Scientist: The target is small ribosomal subunit protein uS11 from Holosporaceae, with this sequence: MSKKKRVGVKKKSVHKSGKVYIKATSNNTIMTLVSNETKQVIAWCSPGVVNIKGSRKSTPYAAQTAANKLSEKMHEFGMVEVDIVLVGLGSGRDSAMKAIQGNGFRINSVEDRTSFPHNGCKLPRRPRV

The starting minibinder is: SAEERALRRMLSDIFELEDEEDMEDDFNHALELYREIGFSEESLEKAREIFRAYMEELRRRRQ

Computed backbone of the complex, before any changes:
């Protein structure tokens, strides 16, 4: 008895909703993709991965090119909705975000988590008037 | 784990870079971003160990 074939579903990694984290600094812009369904990182990209190296990694073009590459992977996952999380104020920040938007995703939200630990000092408790 | 798998994928791409400064730069940026996402320090430290071992081997080969 014998015809029992396990349904080995090749798991199509179908992720309809995701969150793109874009970290942009003065010298690089990288990005990762987190599935909202699994809460796991499922892809990442950087200018180096698309053969943009050295000082050119900080350019808007480098960020755009990396974002387009990530968008290809997002389409392969069947993604249609994205949230964008921005970390940092580098010159590639807006270019990467615009490239994601230009690839046909529905942008549900944009969040800025630009938070730099400064000098390690804590802020005074005293509120500003 | 899923975090280790994600970090190994990132490392695999970084190891394809040829220049050590680019490798270090991409790795440091990625680690900070993965921490922002919420990766455990345990997973991040494993990634650091793997990266460090690779860079030591690479430097040895260039001598």
């Amino acid at each position: 008895m014998s015809k029992k074939k396990r349904v080995g579903v090749k798991k199509k990694s179908v992720h309809k909703s995701g969150k793109v984290y874009i970290k942009a600094t003065s010298n690089n812009t990288i990005m990762t993709l987190v599935s909202n369904e699994t809460k796991q990182v499922i892809a990442w990209c950087s200018p180096g991965v698309v053969n943009i190296k050295g000082s050119r990694k900080s350019t808007p073009y480098a960020a755009q090119t990396a974002a387009n590459k990530l968008s290809e992977k997002m389409h392969e996952f069947g993604m249609v909705e994205v949230d964008i999380v921005l970390v940092g104020l580098g010159s590639g920040r807006d270019s990467a975000m615009k490239a994601i938007q230009g690839n046909g995703f529905r942008i549900n939200s944009v969040e800025d988590r630009t938070s730099f630990p400064h000098n390690g000092c804590k802020l005074p408790r005293r509120p500003r008037v | 784990s899923a975090e280790e798998r994600a970090l190994r994928r990132m490392l695999s791409d970084i190891f394809e870079l040829e220049d050590e400064e680019d490798m270090e730069d991409d790795f440091n940026h990625a680690l900070e971003l993965y921490r922002e996402i919420g990766f455990s320090e345990e997973s991040l430290e494993k990634a650091r160990e793997i990266f460090r071992a690779y860079m030591e081997e690479l430097r040895r080969r260039r001598q």

All structures and binding outcomes here are computed predictions, not experimental measurements.

What happens with A2V, R5Y, E18L and F39H together? The binder's Ala2 and Phe39 rest against the target's Gln40 and Val41, respectively, while its Arg5 grazes Gln40 and its Glu18 grazes Lys53.

Colleague: That candidate ranks far lower, with no reliable placement on the target. A more polar ring at position 39 may suit Val41 poorly, but any of the four substitutions could be responsible.

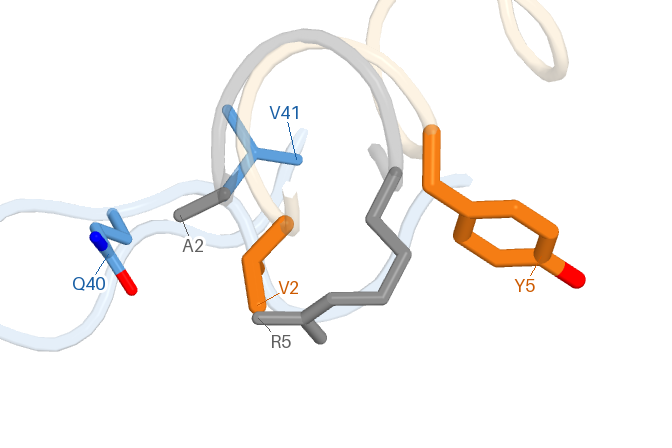
A2V and R5Y near the target's Gln40 and Val41, with old side chains in gray, new ones in orange and target residues in blue. Each close-up shows one of several predicted models, with close polar atoms joined by dashes; the description keeps to bonds found in a majority of the models.

Scientist: What about D25N? In the binder's second helix, Asp25 hydrogen-bonds to the target's Asn28 and forms a salt bridge with Lys57.

Colleague: It ranks higher and becomes the parent, the design that further substitutions build on. Asn25 gives up the salt bridge but keeps its bond to Asn28, packs against it and adds a hydrogen bond to the target's Asn27 backbone. An amide can donate as well as accept hydrogen bonds, which probably helps here. The binder's Asp22 also engages Lys57 more fully.

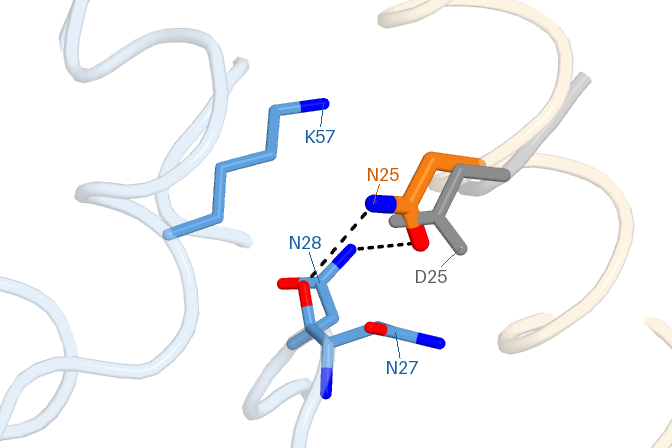
D25N with the target's Asn27, Asn28 and Lys57.

Scientist: Consider R9I, L17D, A30R and L33V. The binder's Arg9 brushes the target's Val41, Ile42 and Trp44, Leu17 lies against Gly48, and Ala30 skims Ile30 and Trp44. The binder's Leu33 packs against Tyr21, Lys23, Ile30, Met31 and Thr32.

Colleague: The ranking falls far below the parent's, and no convincing complex emerges. Valine may underfill Leu33's site, and the new charges may sit badly beside nonpolar surface, though these effects can't be separated.

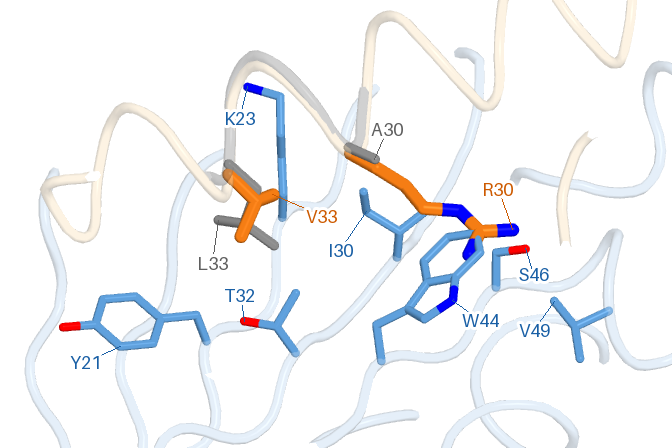
L33V and A30R laid onto the parent's pose, with the target's Tyr21, Lys23, Ile30, Thr32 and Trp44 among the residues drawn.

Scientist: And N25H with Y34K? The binder's Asn25 bonds to the target's Asn27 and Asn28, and its Tyr34 leans on Thr32 and Val41.

Colleague: This pair also ranks far lower, and its binding mode is uncertain. Histidine may not reproduce the amide's geometry, or lysine may be a poor replacement for an aromatic packing surface.

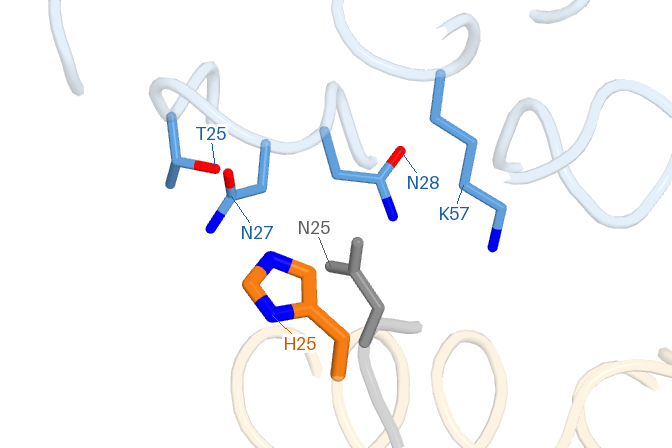
N25H with the target's Thr25, Asn27, Asn28 and Lys57.

Scientist: Met10 and Ile14, in the binder's first helix, both pack against the target's Trp44. How do M10V and I14V fare together?

Colleague: They rank far lower. Val10 still reaches Trp44, but Val14 has no lasting target contact, and the binder's Asn25 and His29 lose hydrogen bonds. The shorter side chains probably cover the tryptophan less well, which may shift the binder as a whole.

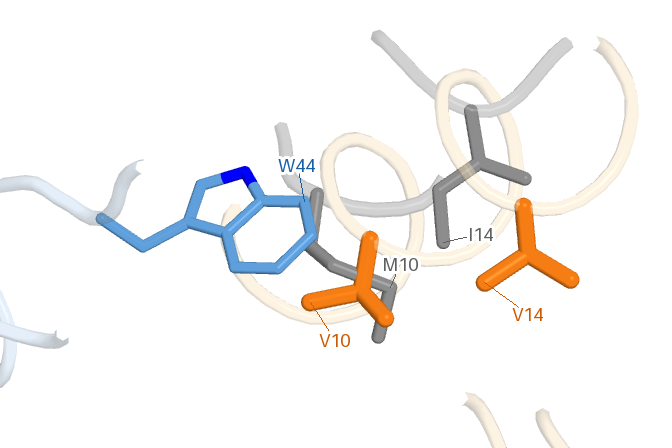
M10V and I14V beside the target's Trp44.

Scientist: Take D22E with L33I. The binder's Asp22 touches the target's Lys53, bonds to the Gly54 backbone and pairs with Lys57. Leu33 occupies its site around the target's Tyr21 and Ile30.

Colleague: Conservative as it looks, the candidate ranks far lower and has no dependable pose. Glutamate keeps the charge but lengthens the reach, while isoleucine keeps the size but moves the branch. Either could spoil a close fit.

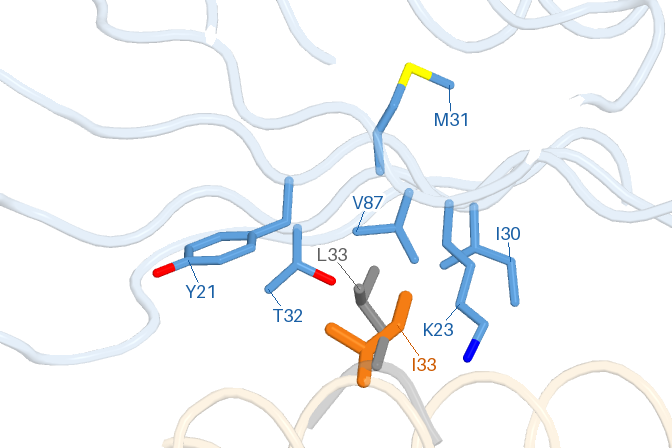
L33I among the target's Tyr21, Lys23, Ile30, Met31, Thr32 and Val87.

Scientist: What do A6I and N25S do? The binder's Ala6 sits against the target's Val41, and Asn25 has its bonds to Asn27 and Asn28.

Colleague: They put the design far lower in the ranking. Ile6 still meets Val41, but Ser25 makes no consistent contact, and the binder's Asp13 loses its hydrogen bond to Trp44. Serine may be too short, or the bulkier isoleucine may displace the first helix.

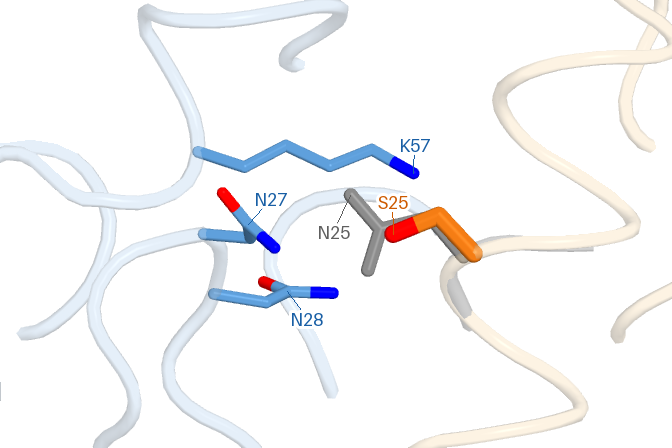
N25S with the target's Asn27, Asn28 and Lys57.

Scientist: How about D13E alone? The binder's Asp13 both packs against and hydrogen-bonds to the target's Trp44.

Colleague: It ranks lower. Glu13 stays against Trp44 and gains a salt bridge with the target's Lys73, but the hydrogen bond goes. The binder's Ala30 and Tyr34 now pack on Trp44, while Ile14 leaves it. The new charge pair apparently doesn't compensate for that rearrangement.

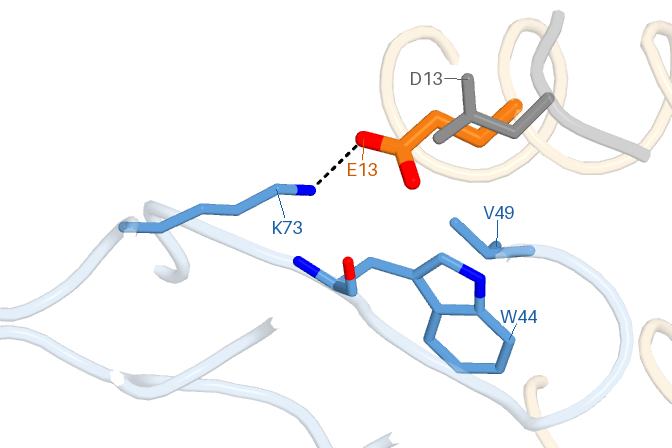
D13E with the target's Trp44, Val49 and Lys73.

Scientist: Suppose we combine N25Y, at the binder residue bonded to the target's Asn27 and Asn28, with L33Q, at the leucine nestled by Tyr21 and Ile30.

Colleague: That ranks far lower, with no trustworthy docking arrangement. Tyrosine may be too large for the asparagine's place, and glutamine brings a polar group into a largely nonpolar contact. Neither explanation is isolated.

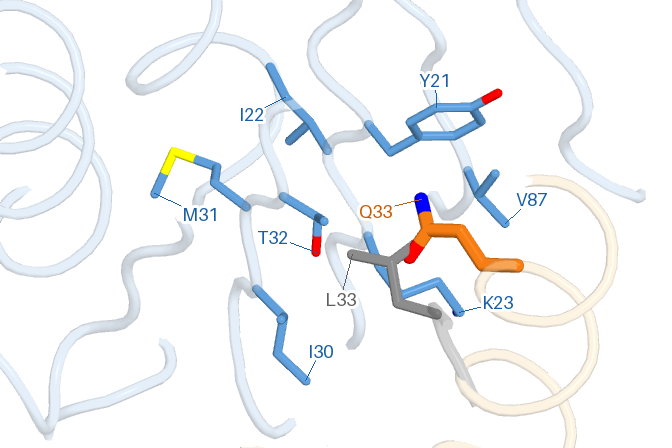
L33Q with nearby target residues, including Tyr21, Lys23, Ile30 and Thr32.

Scientist: Ser43, in the binder's third helix, has no persistent contact with the target. What does S43N do?

Colleague: The ranking is about the same, so the parent stays. Asn43 doesn't engage the target either, and exchanging small polar residues away from the interface presumably matters little.

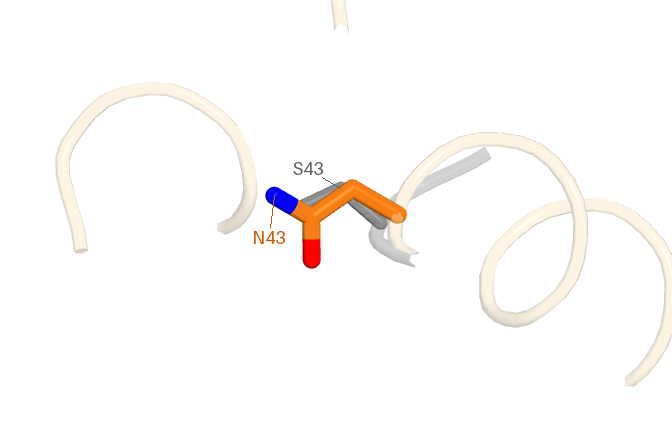
S43N, with no target residue close enough to be drawn.

Scientist: What about D13L, M23L, H29M and A30G? The binder's Asp13 bonds to the target's Trp44, Met23 makes no regular contact, and Ala30 just grazes Ile30 and Trp44. Its His29 packs against Lys23, Thr25, Asn28 and Ile30 and hydrogen-bonds to Thr25.

Colleague: This candidate ranks higher, and all four substitutions carry forward. Leu13 packs on Trp44 and Met29 keeps the histidine's packing partners, both without the former hydrogen bonds. Leu23 and Gly30 change little in their contacts. The binder's Arg9 gains a bond to the target's Val41 backbone and packing on Ile42, and its Tyr34 bonds to Thr32, while Asn25 loses its bond to Asn27. Nonpolar side chains may suit Trp44 and Ile30 better, but the credit belongs to the group.

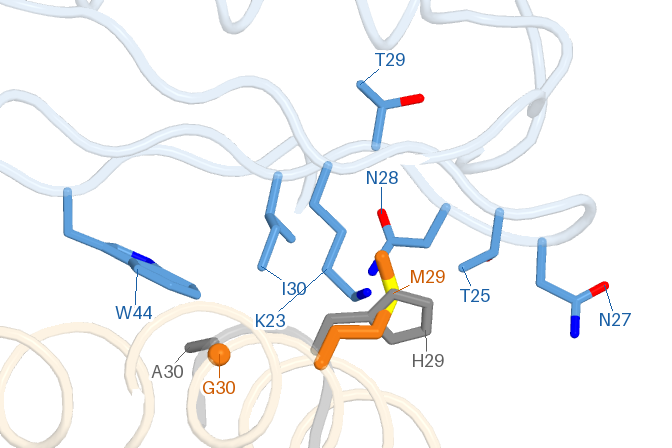
H29M and A30G with target residues including Lys23, Thr25, Asn28, Ile30 and Trp44.

Scientist: With the binder's Leu13 now against the target's Trp44, how does L13I compare?

Colleague: It ranks far lower. Ile13 still touches Trp44, but the binder's Arg9 loses its hold on Val41 and Ile42, and Asp22 its bond to Gly54, despite new contacts from Leu17 and Glu18. Branching next to the backbone may fit this helical position poorly, so hydrophobicity alone seems insufficient.

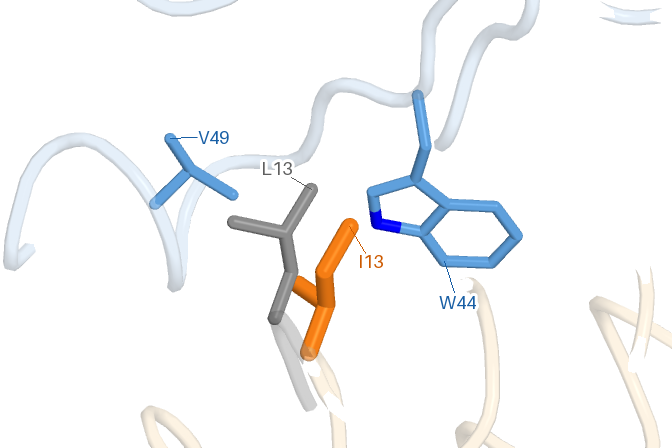
L13I beside the target's Trp44 and Val49.

Scientist: And A2P with L17Q? Ala2, near the start of the binder's first helix, touches the target's Gln40. Leu17, in the following loop, rests on Gly48.

Colleague: The pair ranks higher and becomes the parent. Pro2 keeps the Gln40 contact, and Gln17 stays on Gly48 while adding a hydrogen bond to the target's Lys57. The binder's Asp22 packs against that lysine again, though Tyr34 leaves Val41. The added bond is a plausible contributor, but proline often suits a helix's first turn and may help too.

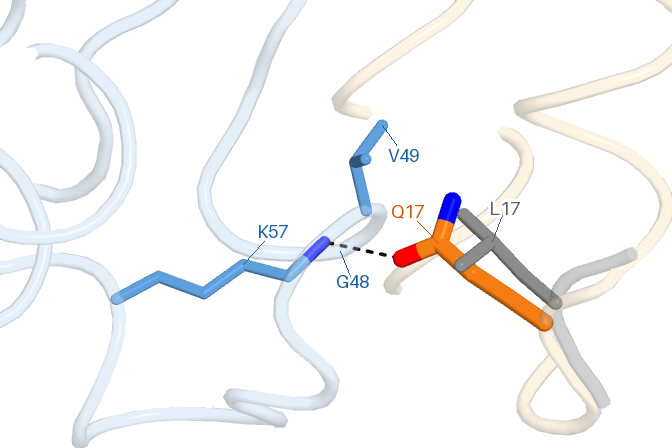
L17Q with the target's Gly48, Val49 and Lys57.

Scientist: The binder's Glu36 only brushes the target's Val87 and Arg113. What happens with E36I?

Colleague: It ranks about level with the parent and isn't kept. Ile36 packs on Val87, and its backbone hydrogen-bonds to Arg113. The binder's Tyr34 regains Val41 while Leu33 loses the target's Thr32, so gains and losses may cancel.

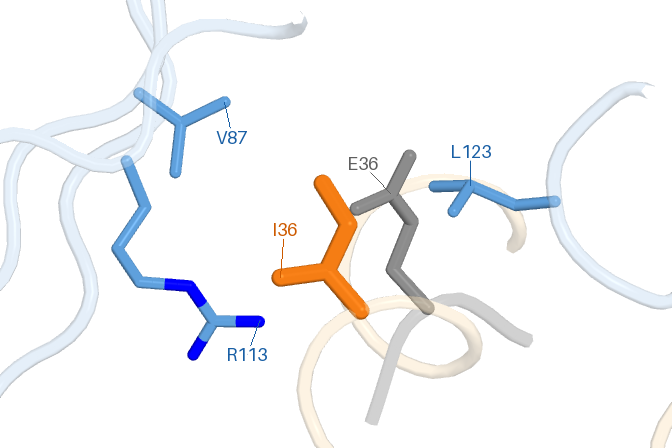
E36I with the target's Val87, Arg113 and Leu123.

Scientist: Next door, the binder's Ile37 packs against the target's Tyr21. What about I37A?

Colleague: The candidate drops far lower. Ala37 still touches Tyr21, but the binder's Asp22 loses its bond to Gly54, and Glu32 its salt bridge with the target's Lys23. Isoleucine's bulk probably helps seat the second helix in a way a methyl group cannot.

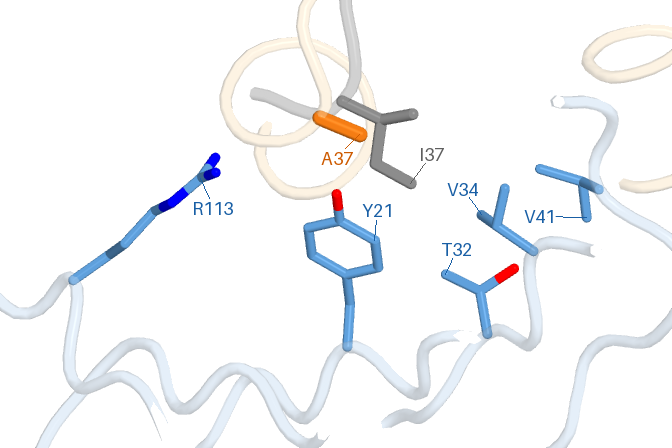
I37A with the target's Tyr21, Thr32, Val34, Val41 and Arg113.

Scientist: How does Q17Y do, given that the binder's Gln17 lies on the target's Gly48 and bonds to Lys57?

Colleague: It ranks far lower. Tyr17 keeps the Gly48 contact but bonds to the target's Ser46 in place of Lys57, and the binder's Glu18 gains a salt bridge with Lys53. The rigid ring may fit worse than a flexible side chain, although the contacts alone don't explain so large a fall.

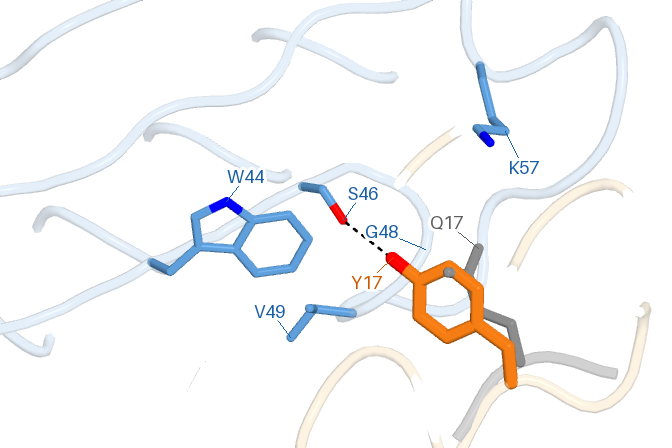
Q17Y with the target's Trp44, Ser46, Gly48, Val49 and Lys57.

Scientist: Does E36K matter? It reverses the charge of the binder's glutamate that skims the target's Val87 and Arg113.

Colleague: The ranking is essentially unchanged, and the parent stands. Lys36 packs on Val87 and hydrogen-bonds to the target's Ser115, with the same shifts at the binder's Leu33 and Tyr34 as before. Since acidic, nonpolar and basic residues fare alike, this position seems to contribute little.

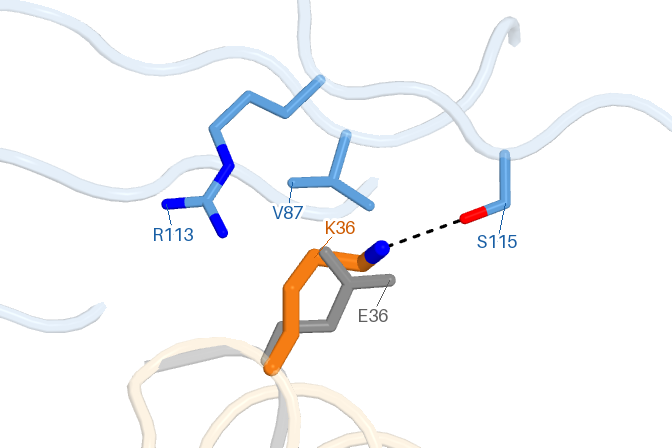
E36K with the target's Val87, Arg113 and Ser115.

Scientist: What about M10L with I37W? The binder's Met10 lies against the target's Trp44, and its Ile37 against Tyr21.

Colleague: Together they rank far lower, leaving no credible pose. Tryptophan may overfill the space by Tyr21, or leucine may lack methionine's reach and flexibility.

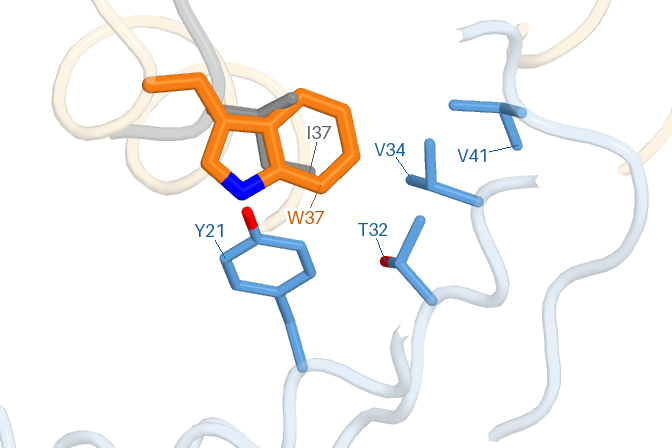
I37W with the target's Tyr21, Thr32, Val34 and Val41.

Scientist: Which design comes out best overall?

Colleague: The one carrying A2P, D13L, L17Q, M23L, D25N, H29M and A30G. It ranks far higher than the start, and its interface is predicted with confidence. Its sequence is: SPEERALRRMLSLIFEQEDEEDLENDFNMGLELYREIGFSEESLEKAREIFRAYMEELRRRRQ

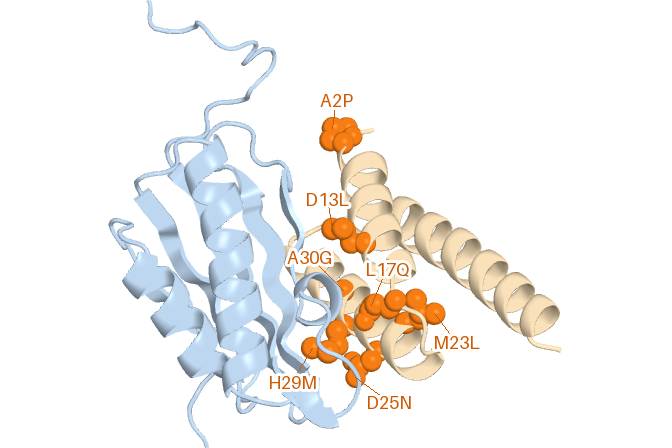
The final complex, with the target in pale blue, the binder in pale orange and side chains that differ from the start as orange spheres.

Scientist: So what does this target want from a binder?

Colleague: The predictions favor well-fitted nonpolar packing in two places. The binder's Met10, Leu13 and Ile14 cover the target's Trp44, joined by Tyr34. Its Met29, Leu33 and Ile37 lie along the strand surface that includes the target's Tyr21, Lys23 and Ile30. Nearby, the binder's Ala6 and Phe39 meet Val41, and Arg9 bonds to that residue's backbone.

They also favor polar partners around the target's Lys57: a neutral glutamine at binder position 17 and aspartates at 22 and 26, the latter also bonding to Asn28 and Ser46. Asparagine is preferred to aspartate at binder position 25, although it isn't among the final design's main contacts. Positions 36 and 43 tolerate the changes tried.

The clearest things to avoid in the binder are isoleucine or glutamate at 13, tyrosine at 17 and alanine at 37. Replacing Met10 or Leu33 also looks risky, though those substitutions only appear in combinations. Side-chain shape seems to matter as much as chemical class here, and an extra salt bridge doesn't guarantee stronger predicted binding.